Interviewer: The starting design is an 82-residue minibinder: LKEIKEKVEEFGETTEETAEVFFEAVEVQERIEESGDGGEIRELKKEKRRLVREFRRLNKKAIRIFEEIIEMADEKEEEAAQ

Its target is a tetratricopeptide repeat protein from an unclassified Pseudoalteromonas, possibly just one domain: MSQAQSADDTLLSAKLHNLLGRANKKNNNINESLEHFLQSSVYYSKLNDSRNQIKASINYINILLEEKRYDELTTRIETLLPTTLVYGDDFFIAQVLLTKGDSFYEQKKYNNANAQYTSALKYLVDEDELIQRQLDETYKKLAQSYKRLKNREQTAHFYTKALEVYSNLGDLKLMARTLNTLAEAHRYLDNLVLALTPLAH

How does the binder sit?

Designer: Its two helices lie against a largely hydrophobic surface near the target's C-terminus. Target residues here are numbered above 150, binder residues up to 82. On the first helix, Phe11 rests on Leu182, Ala185, His186 and Leu189, and Phe22 on Leu172, Met175, Ala176 and Leu179. On the second, Phe55 covers Met175, Thr178 and Leu179, while Phe66 nestles among Ala156, Tyr159, Ala185, Tyr188 and Leu189. Asp74 and Glu77 form salt bridges with Arg152. However plausible, these structures and all the binding effects are computed, not measured.

Interviewer: What is the verdict on R56N+I63Y+I69F?

Designer: Strongly detrimental, by prediction. Arg56 hydrogen-bonds to the backbone of Ser167, whereas the shorter Asn56 bonds to that of Leu169. Tyr63 leaves Leu163 for Thr160 and Glu164, and Phe69 spreads from Leu189 onto Leu192 and Val193. Meanwhile Asn59 loses its hydrogen bond to the Leu163 backbone. The larger rings may disturb the fit, but no single mutation can be blamed. The start remains the baseline, our best design so far.

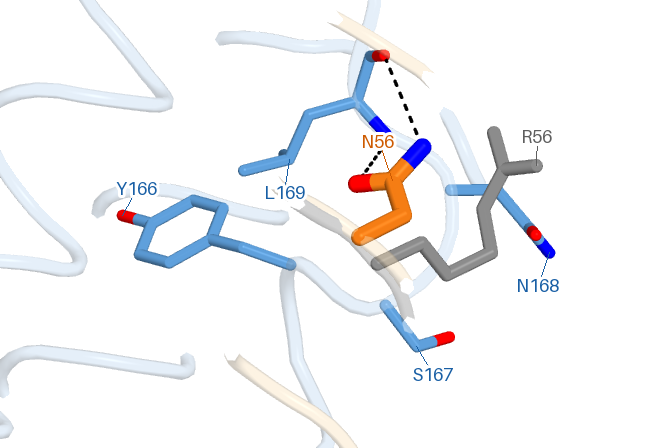
R56N near target Ser167, Asn168 and Leu169, with the old side chain gray, the new one orange and target residues blue. Here and below, any dashes link polar atoms that lie close in one sampled model; the discussion ignores those that don't recur across predictions.

Interviewer: Where does R56M+I63M+F66W stand relative to the baseline?

Designer: Behind it in predicted binding, so it is dropped. Met56 touches Asn168, but its side chain cannot replace arginine's hydrogen bond. Met63 extends to Glu164, and Trp66 keeps phenylalanine's partners while adding Leu163 and a hydrogen bond to Thr160. Yet Asn59 loses its bond, Thr18 leaves Leu182 and Ile70 leaves Arg152, so the local gains may cost fit elsewhere.

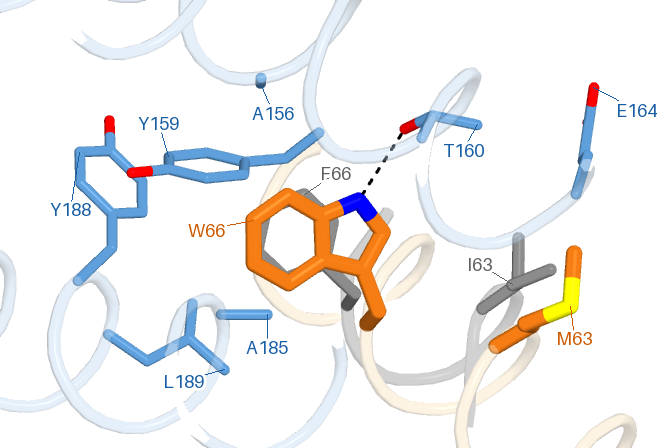
F66W and I63M with target Ala156, Tyr159, Thr160, Glu164, Tyr188 and Leu189.

Interviewer: Is binding worse or better with A73V?

Designer: Better, in the prediction. Ala73 touches Leu192, while valine reaches Arg152 and Leu196. Its extra methyl groups probably fill space that alanine leaves open, outweighing the contacts lost between Leu1 and Thr197 and between Val52 and Met175. This mutant becomes the baseline.

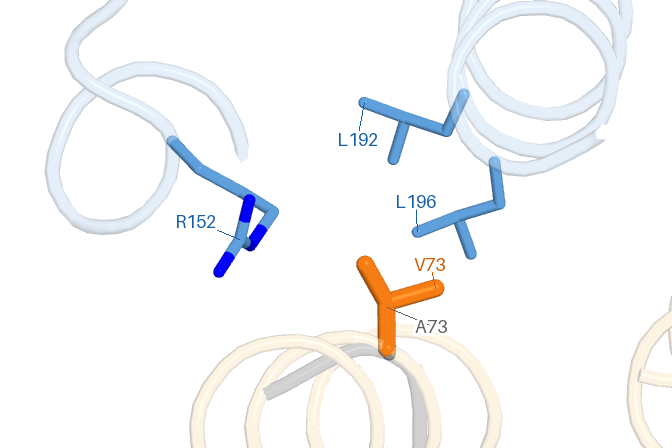
A73V with target Arg152, Leu192 and Leu196.

Interviewer: If I introduce Q29E+F55Y+I63V, does binding go down?

Designer: Yes, it is predicted to drop sharply. Glu29 still meets Leu172, now placing a charge beside that nonpolar side chain, and the smaller Val63 stays on Leu163. Tyr55 hydrogen-bonds to Thr178 and the Met175 backbone but gives up Leu179. Added polarity may suit this greasy patch poorly, though the effects are entangled. None is kept.

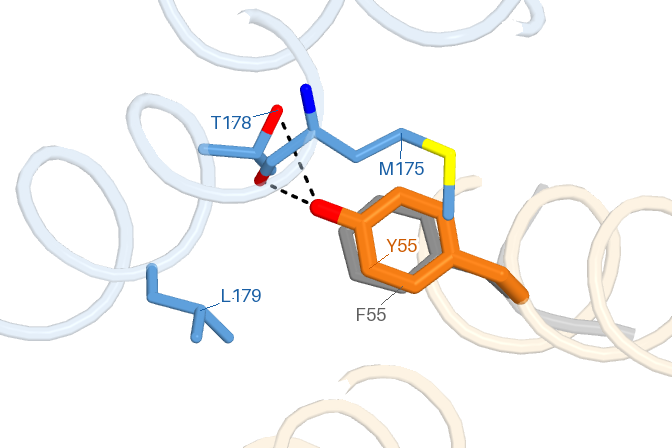
F55Y with target Met175, Thr178 and Leu179.

Interviewer: Would E67L+K76F count as affinity maturation?

Designer: Yes, computed affinity improves. Position 67 only grazes Thr160 with either side chain. Lys76 hardly reaches Leu196, but Phe76 lies against Leu196, Leu199 and Ala200, and Glu77 also settles on Leu196. Covering that hydrophobic patch is a plausible explanation, although the two mutations are not separated. Both join the baseline.

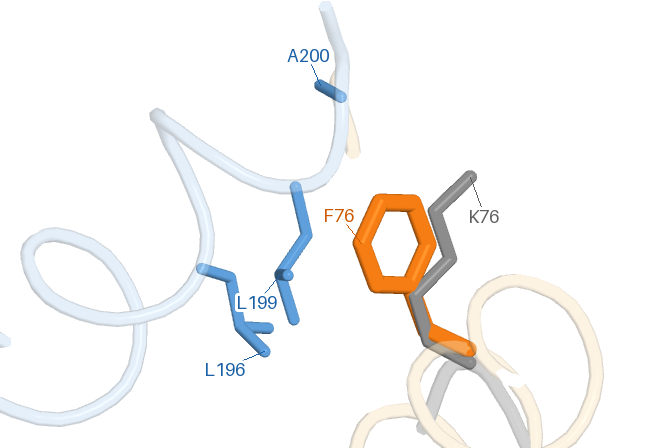
K76F with target Leu196, Leu199 and Ala200.

Interviewer: Your verdict on F66Y+I70W+F76Y?

Designer: The predicted effect is severely detrimental. Tyr66 loses Tyr159 and Tyr188, while Trp70 reaches beyond isoleucine's Arg152 and Ala156 to Tyr188, Leu189 and Leu192. Tyr76 keeps only Leu196, and the salt bridge from Asp74 to Arg152 disappears. Tryptophan may crowd its neighbours, and the new hydroxyls may sit badly on nonpolar surfaces. The baseline stays.

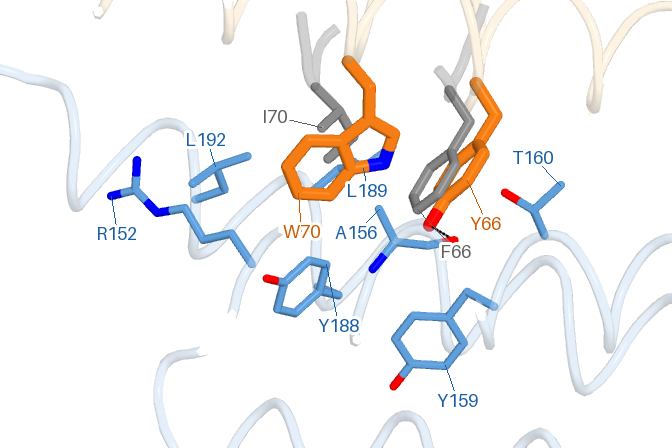
F66Y and I70W with target Arg152, Ala156, Tyr159, Tyr188, Leu189 and Leu192.

Interviewer: How does T18I+N59K compare with the baseline?

Designer: About level in the prediction, and it is not adopted. Ile18 touches Leu179 and Leu182, as threonine does. Lys59 preserves the bond to the Leu163 backbone and adds Thr178, but Ala19 and Phe55 both come away from Leu179. Gains and losses may cancel.

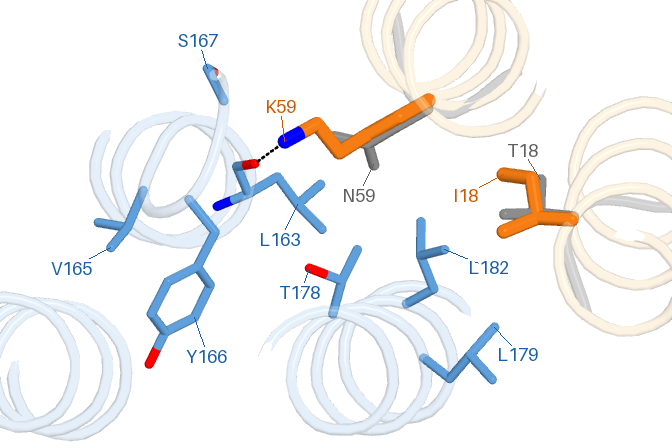
N59K and T18I with target Leu163, Thr178, Leu179 and Leu182.

Interviewer: Is T18I alone worse or better?

Designer: Neither; modelled binding is essentially unchanged, and Thr18 stays. Isoleucine should suit Leu179 and Leu182, but it finds no new partner, and Ala19 and Phe55 again lose Leu179. Extra bulk here seems to displace neighbouring contacts.

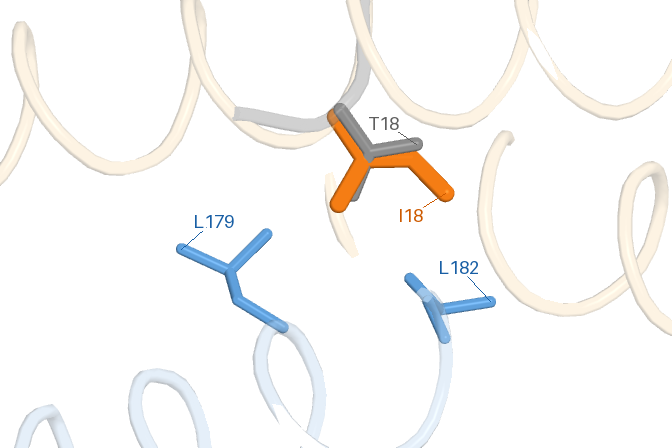
T18I with target Leu179 and Leu182.

Interviewer: Does binding fall if I make I69T?

Designer: No, it is expected to hold roughly steady. Threonine is branched like isoleucine and still rests on Leu189, which suggests that a modest contact is enough here. With no gain, the baseline keeps Ile69.

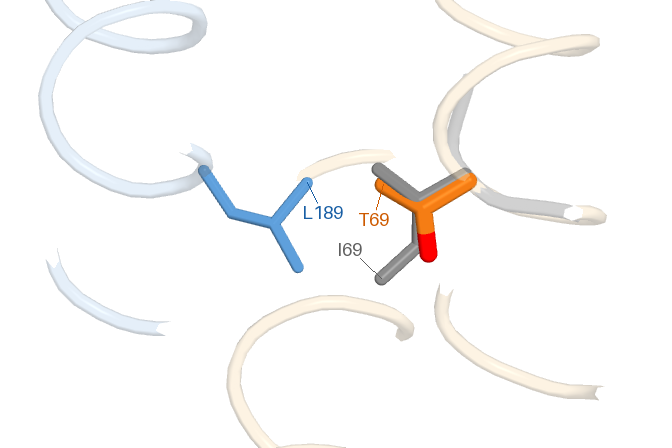
I69T with target Leu189.

Interviewer: Would F22L+E54A+N59Q mature affinity?

Designer: No, predicted affinity stays about flat, so the mutant is set aside. Leu22 covers the same Leu172, Met175, Ala176 and Leu179 as phenylalanine, suggesting that the ring is dispensable. Position 54 has no lasting target contact either way. Gln59 retains the Leu163 bond and adds Thr178, while Phe55 slips off Leu179.

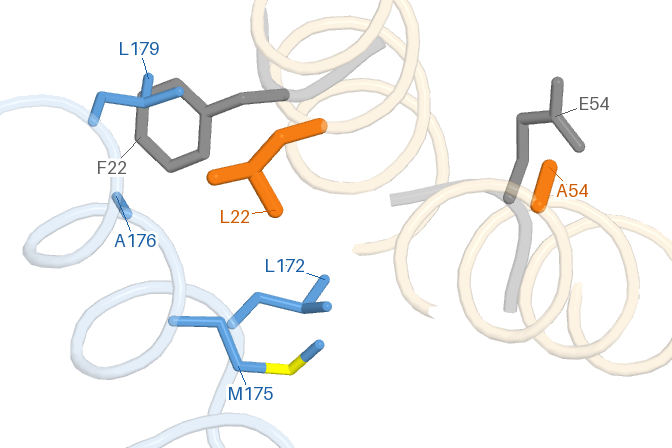
F22L and E54A with target Leu172, Met175, Ala176 and Leu179.

Interviewer: And the verdict on F55Y by itself?

Designer: Detrimental, as computed, so Phe55 stays. Tyrosine keeps Met175, Thr178 and Leu179 and adds a hydrogen bond to the Met175 backbone, while Thr15 loses Leu182. That bond may not repay the cost of stripping water from the hydroxyl. This mutation probably contributes to the earlier drop with Q29E+F55Y+I63V too.

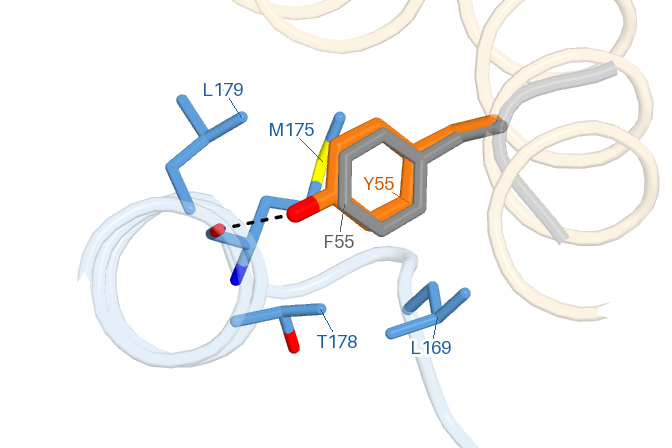
F55Y with target Leu169, Met175, Thr178 and Leu179.

Interviewer: Where does R56N+I63L stand?

Designer: Far behind the baseline in predicted binding, and neither mutation is kept. Asn56 gives up arginine's bond to Ser167 and merely brushes Asn168 and Leu169. Leu63 adds Thr160 and Glu164 to Leu163, and Leu67 gains Thr160. However, Asn59 loses its bond, Thr15 leaves Leu182 and Ile70 leaves Arg152. As in the earlier mutants changing both 56 and 63, the helix may be shifting, but either position could be responsible.

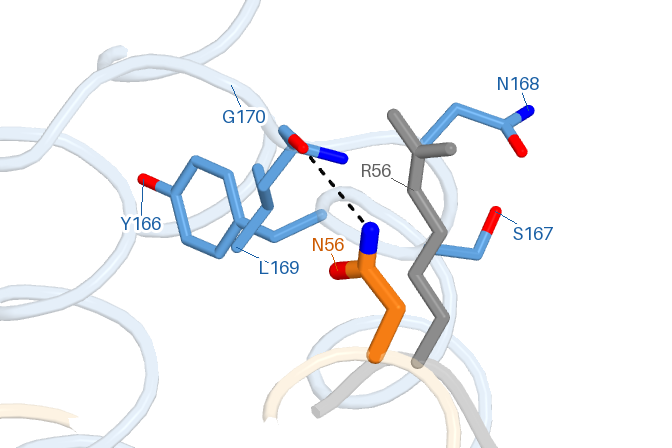
R56N with target Tyr166, Ser167, Asn168, Leu169 and Gly170.

Interviewer: Is binding worse or better with T15S?

Designer: Neither, by prediction. Serine touches Leu182 just as threonine does, so the missing methyl appears to matter little. The baseline retains Thr15.

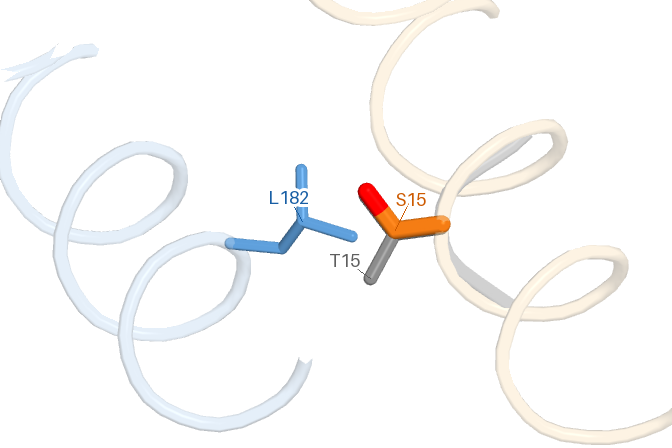
T15S with target Leu182.

Interviewer: If I introduce N59L, does binding go down?

Designer: No, the model has it about steady. Leucine cannot make asparagine's hydrogen bond to the Leu163 backbone, but it lies against Leu163, Thr178 and Leu182. Nonpolar contact apparently compensates, so losing that bond need not explain the earlier drops. Asn59 stays.

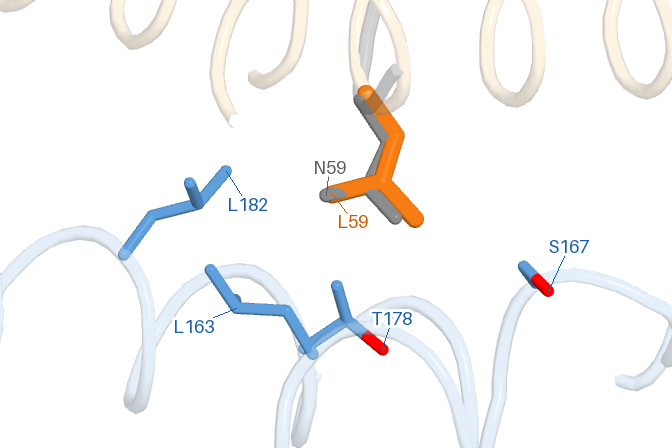
N59L with target Leu163, Ser167, Thr178 and Leu182.

Interviewer: Is F55V an affinity-maturing change?

Designer: No, computed affinity is roughly flat, and it is not carried forward. Valine holds Met175 but loses Thr178 and Leu179, and the contacts don't explain why that costs so little. Set beside tyrosine, it suggests this site tolerates a smaller nonpolar group better than an added hydroxyl.

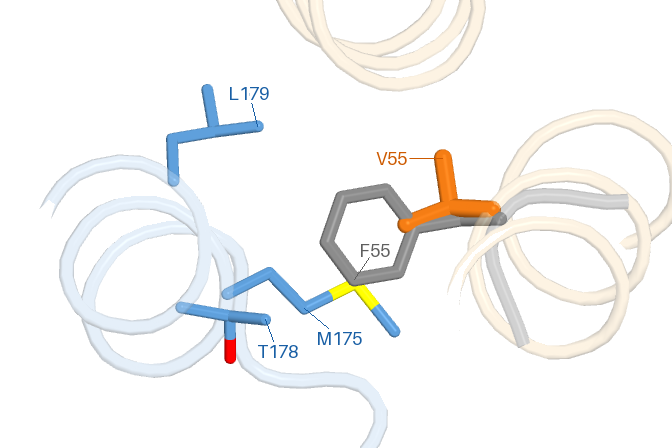
F55V with target Met175, Thr178 and Leu179.

Interviewer: What is the verdict on A19K+K48E+R56K?

Designer: Beneficial, by prediction, and all three enter the baseline. Lys19 touches Leu179 as alanine does, presumably through its hydrocarbon stem. Lys48 skims Gly170, whereas Glu48 has no persistent contact. Lys56 surrenders the Ser167 bond and only grazes Tyr166. These contacts don't account for the gain, and no one mutation can claim it. Arginine's bond does appear dispensable, at least in this combination.

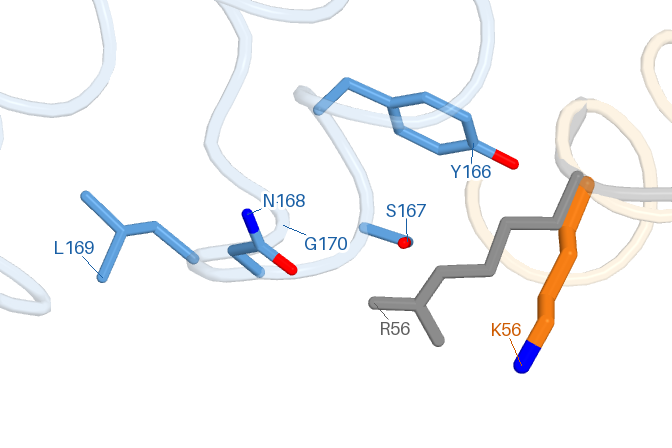
R56K with target Tyr166, Ser167, Asn168, Leu169 and Gly170.

Interviewer: Where does A80I stand against that baseline?

Designer: About level in modelled binding, so Ala80 remains. Isoleucine touches Leu199, as alanine does. Leu1 gains Thr197, but Phe76 loses Leu199, so positions 76 and 80 may be competing for the same leucine.

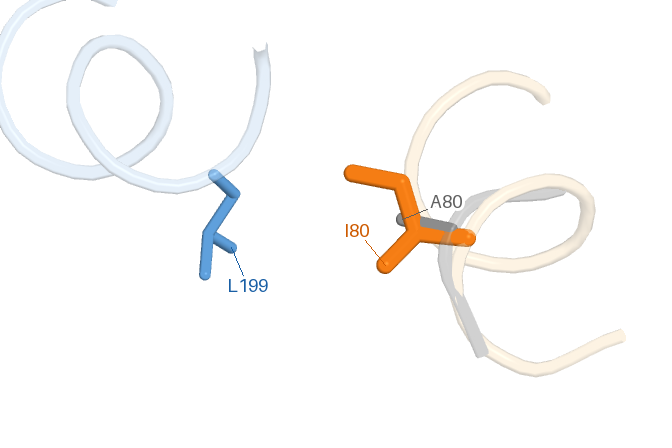
A80I with target Leu199.

Interviewer: Which design is best overall?

Designer: The one carrying A19K+K48E+R56K+E67L+A73V+K76F. It is predicted to bind far better than the start, and its interface is modelled with confidence. Its sequence is: LKEIKEKVEEFGETTEETKEVFFEAVEVQERIEESGDGGEIRELKKEERRLVREFKRLNKKAIRIFLEIIEMVDEFEEEAAQ

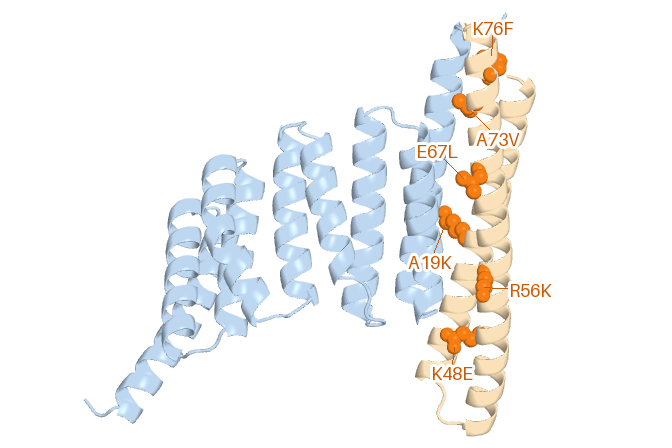
The final complex, with the target pale blue, the binder pale orange and side chains that differ from the start as orange spheres.

Interviewer: So what does this target want from a binder?

Designer: The predictions favor nonpolar coverage along its helices. Binder Phe11 and Phe66 flank target Ala185 and Leu189, while Phe22 and Phe55 cover Met175 and Leu179. Leucine seems to serve at 22 and valine at 55. The clearest single gain is valine at 73, which in the final model meets Arg152, Leu192 and Leu196. Beside it, the favored design has Phe76 over Leu196, Leu199 and Ala200, with acidic Asp74 and Glu77 paired to Arg152.

Position 59 accepts either a hydrogen-bond donor or leucine, and 15, 18, 69 and 80 tolerate the substitutions tried without gaining. The predictions argue against tyrosine at 55. They also favor keeping Ile63, Phe66 and Ile70 and avoiding asparagine or methionine at 56, though that evidence comes only from combined mutations. Extra hydrogen bonds or bulk are no guarantee of better predicted binding, especially where neighbouring contacts are lost in exchange.